# Nanobody variants against the nucleoside diphosphate kinase regulator

The target is the nucleoside diphosphate kinase regulator from Alphaproteobacteria.

Target sequence: MARTSRPPVTIASDTLDRLERLAEGAMARNPDLADRLLTELARARVLPPERMPEDVAGIGSAVTFRDETTGREQTVVLAWPEDADIAAGRASVLTPIGVALIGLRAGARFPWDTRAGETRELTVLAVGRADPVTPAA

Starting nanobody, numbered sequentially along the chain: QVQLVESGGGLVQAGDSLRLSCAASGRTDSLLVMGWFRQAPGKERERVASILVPGGGTDYADSVKGRFTISRDNAKRTLYLQMNTLKPEDTAVYYCAATTFSNKAYWGQGTQVTVSS

The predicted pose of the binder on its target:
């Protein structure tokens, strides 16, 4: 049974140019990753920022995903490379997981290759803001 | 749909330690971020620490780095704040907070921490 292995990607128009420049700037140092990011951006649906769905992962989104084989869940925050912080769970968009998650909607399934060469299926469970909203005083 | 109840506040002396707890109940399977906030008299509420759920990434306000530790026990659905080397400026009402995947925020009623010199 054939399954769709590459979910739709939606990118805000105001971040698309920066993502493209970031990938182009990384081409000399990490050509495989840069090419993967450019490939995802080239197929992306582009919307103005005010039209972006709240459940689509962008820079600053907290994204929870699950490995469907193990049941393990993890939440990362997508970040520009200069804002990455492993201890805080902020993953650079210029990493394999960042390239895989950027622009995905909650419910999306995406492939993930283990170091053993197996392809696993991961599911985006949730996309939201990384910081709590302060209640009115 | 999520209820948060803090405990563990009290009156302590500068240099003491205190551990706050926050019991979460209801639909906790949709939690994305939990955290501790505090509000001193006459000041705006400020973030103290946050933790990603699941995955456990943690972030701290500069004023508490190295002194406070946030942690979570998944089995007990309980969030903790270990506060060491307390100072009078840590005096505040401390609130547990959580955000769901739909960006809805939930807050506890708060617990008073008072640090005397």
């Amino acid at each position: 049974m054939a399954r769709t292995s590459r979910p739709p990607v939606t990118i805000a128009s105001d971040t698309l140019d920066r993502l493209e420049r970031l990938a182009e700037g990384a081409m000399a140092r990490n050509p495989d990753l840069a090419d993967r990011l450019l490939t995802e951006l080239a197929r992306a649906r582009v919307l103005p920022p005010e039209r972006m769905p709240e459940d689509v992962a962008g820079i600053g989104s907290a994204v929870t995903f699950r490995d469907e084989t193990t049941g393990r869940e993890q939440t990362v925050v997508l970040a520009w490379p200069e804002d990455a912080d492993i201890a805080a769970g902020r993953a650079s968009v210029l990493t394999p997981i960042g390239v895989a998650l950027i622009g995905l909607r909650a419910g999306a399934r995406f492939p993930w290759d283990t170091r053993a060469g197996e392809t696993r299926e991961l599911t985006v469970l949730a996309v939201g803001r990384a910081d709590p909203v302060t209640p009115a005083a | 749909q999520v209820q948060l109840v803090e405990s563990g506040g009290g009156l302590v002396q500068a240099g003491d330690s205190l551990r706050l707890s926050c019991a979460a109940s209801g639909r906790t399977d949709s939690l994305l971020v939990m955290g501790w906030f505090r509000q001193a008299p006459g000041k705006e509420r400020e973030r103290v620490a946050s933790i990603l759920v699941p995955g456990g990434g943690t972030d701290y306000a500069d004023s508490v780095k190295g002194r406070f530790t946030i942690s979570r026990d998944n089995a007990k659905r309980t969030l903790y704040l270990q506060m060491n080397t307390l100072k009078p400026e840590d005096t505040a009402v401390y609130y547990c907070a959580a955000t769901t995947f739909s960006n809805k925020a939930y807050w506890g009623q708060g617990t008073q921490v008072t640090v005397s010199s």

All structures and outcomes here are computed predictions, and none has been measured experimentally.

## CDR3 and CDR2 on the target's strands

The first variant is N103Y, in CDR3, where the asparagine lies against target G128 and R129 and hydrogen-bonds to the R129 backbone. In this model, N103Y appears to leave the binder far worse at binding. No reliable pose emerges, perhaps because a ring is too bulky so near the target's main chain.

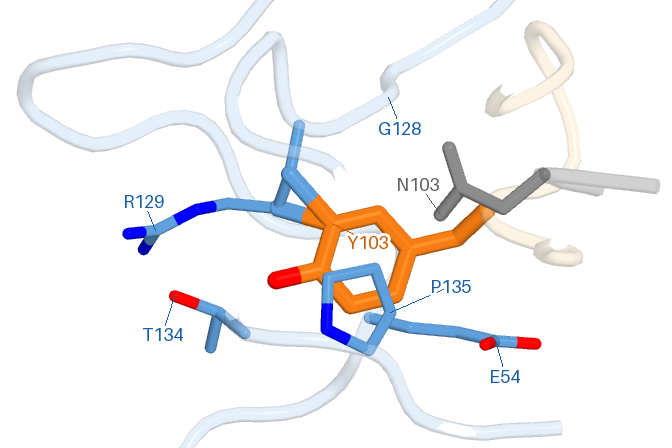
N103Y near target G128 and R129, with the old side chain gray, the new one orange and target residues blue. In every panel, a dashed line is a polar contact in that particular model; the text follows the consensus of the predictions, so the two can differ.

L52Q replaces a CDR2 leucine resting on target T75, V77 and G89. With it, the binder is predicted to hold the target much more loosely. Its placement becomes uncertain; an amide probably suits this largely nonpolar patch poorly.

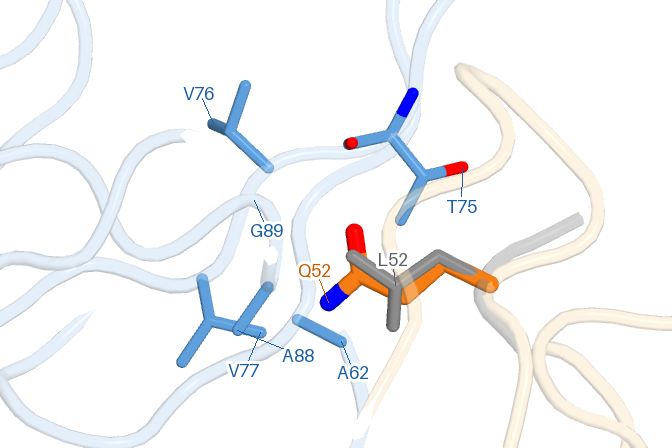
L52Q, overlaid on the earlier pose, near target T75, V77 and G89.

F101W+A105S changes two CDR3 residues: F101 touches target A126, and A105 grazes target V133. The pair makes predicted binding much stronger and becomes the best design so far. W101 spreads across target A62, A126, V127 and G128, while S105 settles against V133. Broader coverage plausibly helps, though either replacement could contribute.

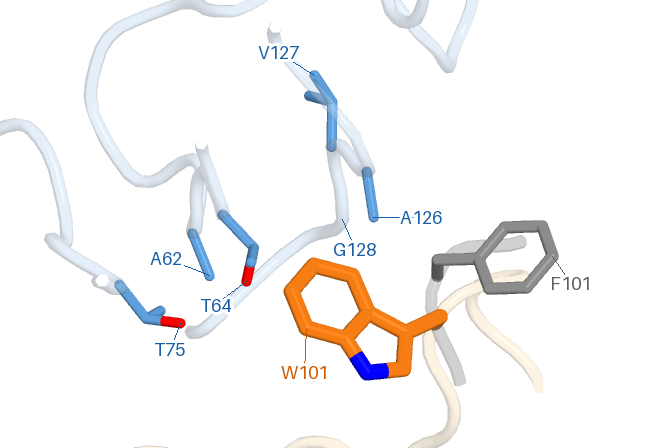
F101W beside target A62 and A126 to G128.

## Around target A87 and A126

T58N alters a CDR2 residue whose backbone hydrogen-bonds to that of target A87. The computed effect on binding is strongly unfavorable. The bond survives, but the binder shifts and its P54 leaves target T75. Threonine's branched side chain may help hold the loop in shape.

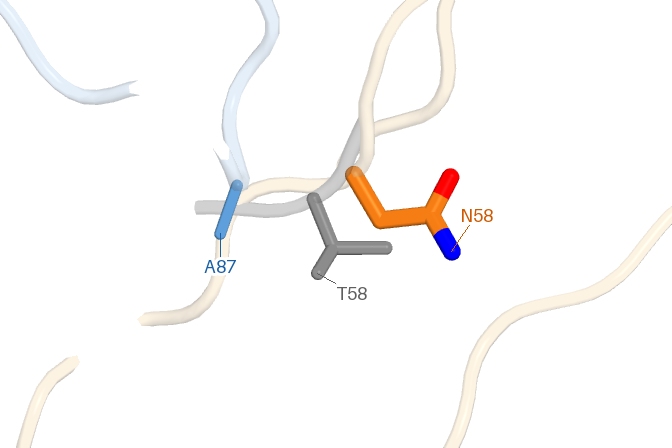
T58N beside target A87.

W101L replaces the tryptophan spanning target A62 and A126 to G128. When it is modeled, the complex is greatly destabilized. Of those partners, leucine keeps only A126, suggesting that this position needs more reach.

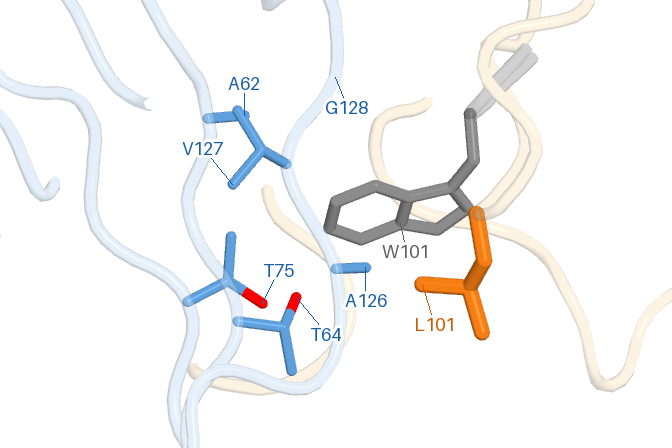
W101L with target A62 and A126 to G128.

D59Q changes a CDR2 aspartate that touches target A88 and forms a salt bridge with R90, while lying near the like-charged D85. In the model, it leaves the binder worse at binding. Glutamine still touches R90 but cannot pair charges with it, which apparently outweighs any relief from repulsion.

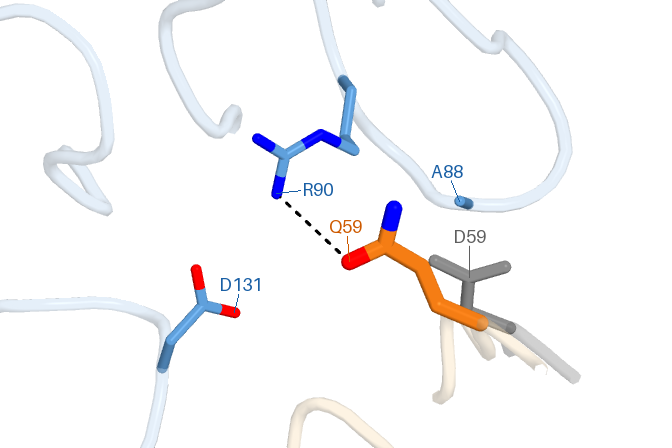
D59Q near target A88 and R90.

G57P replaces a CDR2 glycine that just brushes target A87, A88 and G89. The binder is then expected to bind much more loosely. It has no dependable pose, possibly because proline forbids a backbone shape that glycine allows.

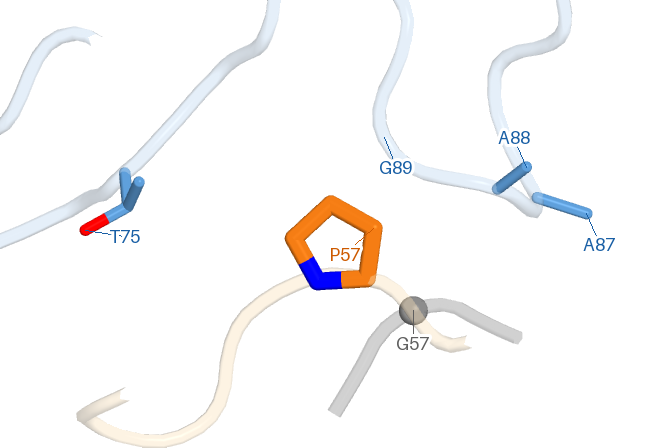
G57P beside target A87, A88 and G89.

L32F enlarges a CDR1 residue lying on target A62, G128 and R129. It makes predicted binding about the same and is not carried forward. The ring leaves R129 and adds target T64, A126 and V127, while binder W101 loses target A62, so gains and losses may cancel.

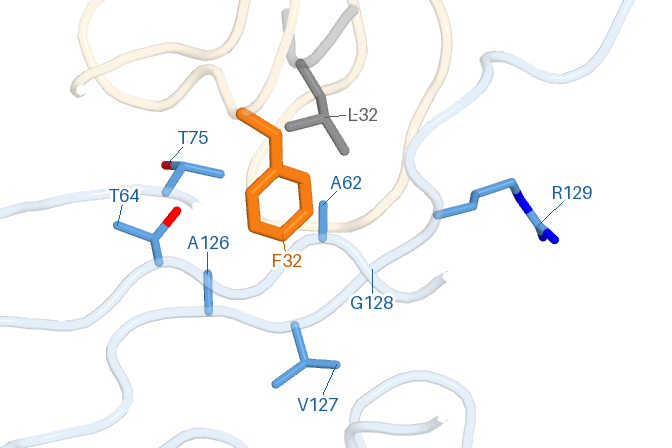
L32F among target A62, T64 and A126 to R129.

W101L+N103S replaces both the tryptophan over target A62 and A126 to G128 and the asparagine against target R129. The modeled effect is strongly unfavorable. The pose shifts, with L101 touching only target A126 and S103 meeting E54 and R129. W101L alone is already costly, so serine's own effect is unclear.

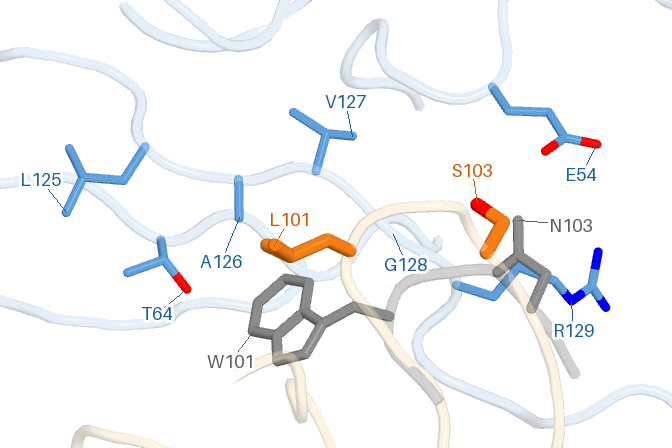
W101L+N103S near target E54, A126 and R129.

G57V puts a branched side chain where glycine skims target A87 to G89. The modeled complex is greatly destabilized. Valine packs against target A88 and G89, but binder T58 loses its backbone bond to target A87. The added bulk seems to cost more than it gains.

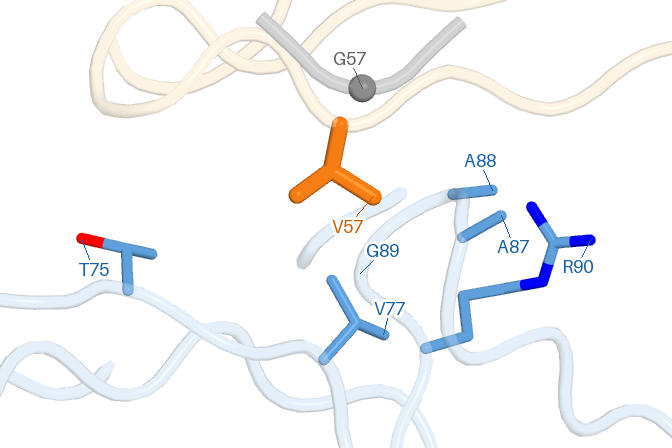
G57V near target A87, A88 and G89.

G57I tries a larger branched residue at the same light contact with target A87 to G89. In this model, it appears to leave the binder far worse at binding. No convincing pose results. Together, the replacements here suggest a need for glycine's small size or backbone freedom.

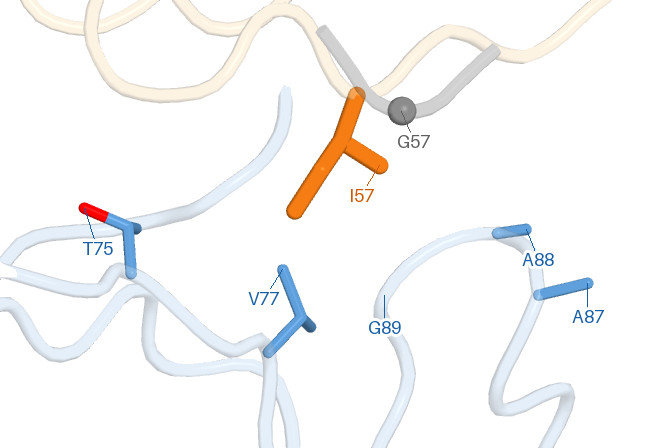
G57I beside target A87, A88 and G89.

## CDR2 beside target T75 and V77

L52R+P54K puts positive charges where the leucine touches target V77 and the proline touches target T75. With both in place, the binder is predicted to bind much more loosely. The model cannot place it confidently. Burying charge may be the trouble, but the two effects cannot be separated.

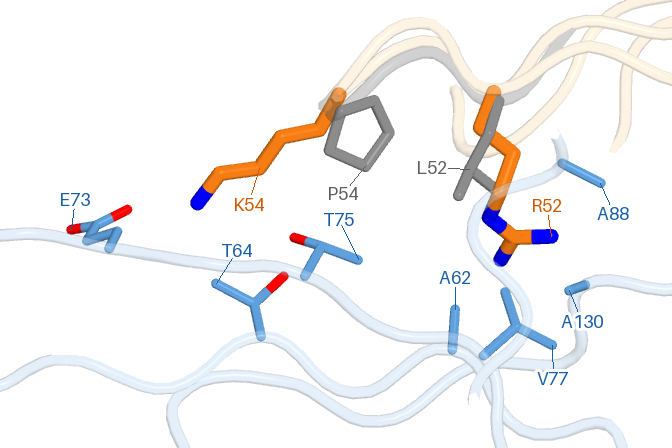
L52R+P54K, overlaid on the earlier pose, near target T75 and V77.

L52V+N103Y shortens the leucine on target V77 and enlarges the asparagine on target R129. This makes computed binding far weaker. The pose is again uncertain, and since N103Y could account for that alone, we learn little about valine.

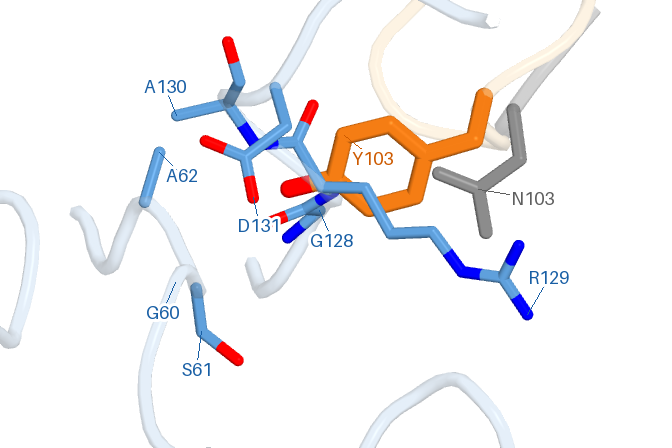
N103Y from this pair, overlaid on the earlier pose, near target G128 and R129.

P54I replaces the proline resting on target T75. Its predicted effect is favorable, and it joins F101W+A105S in the best design so far. Isoleucine lies against target E73 and Q74, probably along their nonpolar portions. Binder L52 also regains target T75, and framework R47 forms a salt bridge with target D131, so the benefit may be partly indirect.

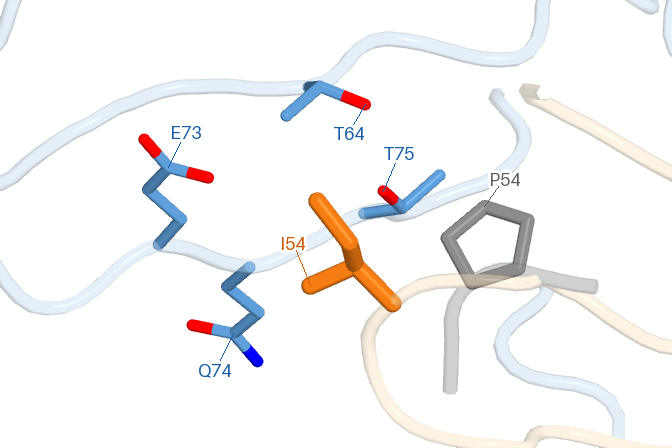
P54I beside target E73, Q74 and T75.

## The strand and loop from target L125 to V133

N103Y+S105H changes two residues that now hydrogen-bond to the target's backbone: N103, lying on G128, bonds to R129, and S105, lying on P132 and V133, bonds to V133. When the pair is modeled, the complex is greatly destabilized. The binder shifts, Y103 touches target A130, and H105 makes no lasting contact. Losing both bonds, along with binder R47's salt bridge, probably contributes.

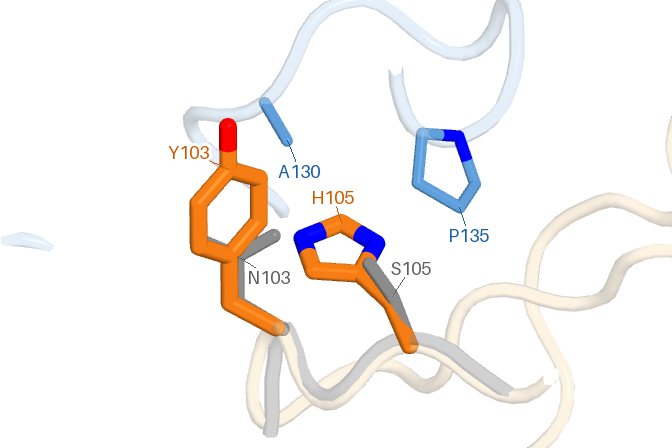
N103Y+S105H, with the old binder overlaid on the new pose, near target A130 and P135.

I54N+N103Y replaces the isoleucine on target E73 and Q74 and the asparagine at target G128 and R129. The model suggests a binder far worse at binding. No trustworthy pose appears, and the tyrosine obscures whatever I54N does.

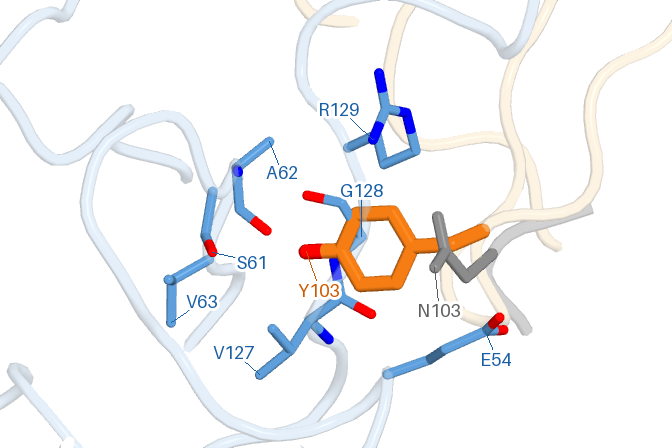
N103Y from this pair, overlaid on the earlier pose, near target V127, G128 and R129.

L32Y replaces the leucine against target A62 and G128. With it, the binder is expected to hold the target much more loosely. Its position is unresolved. Phenylalanine was tolerated, so the hydroxyl may lack room or a partner, though that comparison predates P54I.

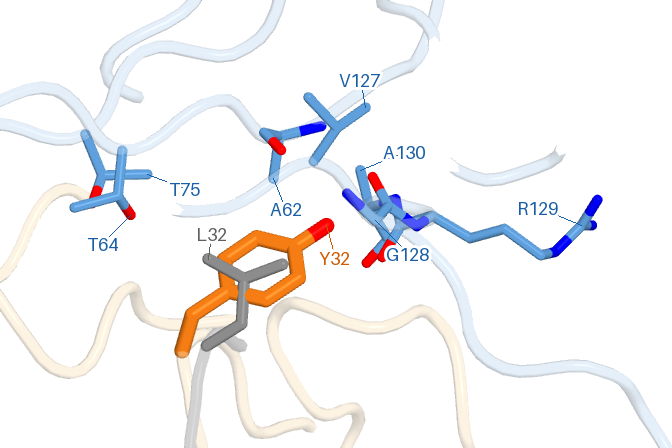
L32Y, overlaid on the earlier pose, near target A62 and G128.

W101R replaces the tryptophan, which now lies on target L125 and A126. It makes predicted binding stronger and is kept. Arginine retains target A126 and forms a salt bridge with E73. Binder T99 also gains target G128 and R129, and N103 bonds to the backbone of target E54. Arginine seemingly supplies the reach leucine lacked, plus a complementary charge.

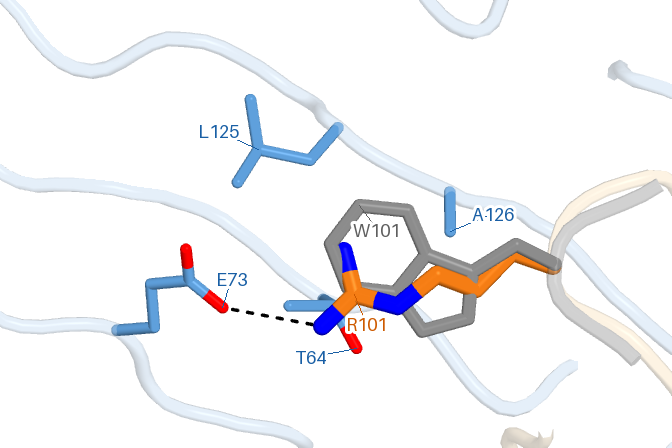
W101R with target E73, L125 and A126.

## What the target wants

The best design overall carries P54I+F101R+A105S. It is predicted to bind far better than the starting nanobody, with a confidently modeled interface.

Final sequence: QVQLVESGGGLVQAGDSLRLSCAASGRTDSLLVMGWFRQAPGKERERVASILVIGGGTDYADSVKGRFTISRDNAKRTLYLQMNTLKPEDTAVYYCAATTRSNKSYWGQGTQVTVSS

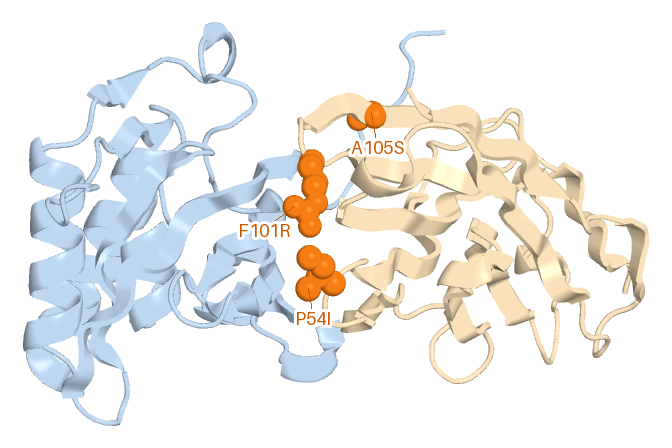
The final complex, with the target pale blue, the binder pale orange and side chains that differ from the start as orange spheres.

In CDR3, the predictions favor a long side chain at 101, best of all arginine, which covers target A126 and reaches E73. Compact polar residues follow: N103 and S105 hydrogen-bond to the target's backbone at R129 and V133, though serine's benefit is never isolated. Framework F37, R45, R47 and W107 contact the target's D131 to P135 loop and remain unvaried.

In CDR2, the predictions favor nonpolar L52 on target T75 and V77, isoleucine at 54 along E73 and Q74, glycine at 57, threonine at 58 beside A87, and a negative charge at 59 facing R90. CDR1 position 32 accepts leucine or phenylalanine over target A62 and G128.

They argue against tyrosine at 32 or 103, leucine at 101, glutamine at 52 or 59, asparagine at 58, and proline or branched residues at 57. Extra contact seems useful only when it spares the backbone hydrogen bonds and charge pairs already in place.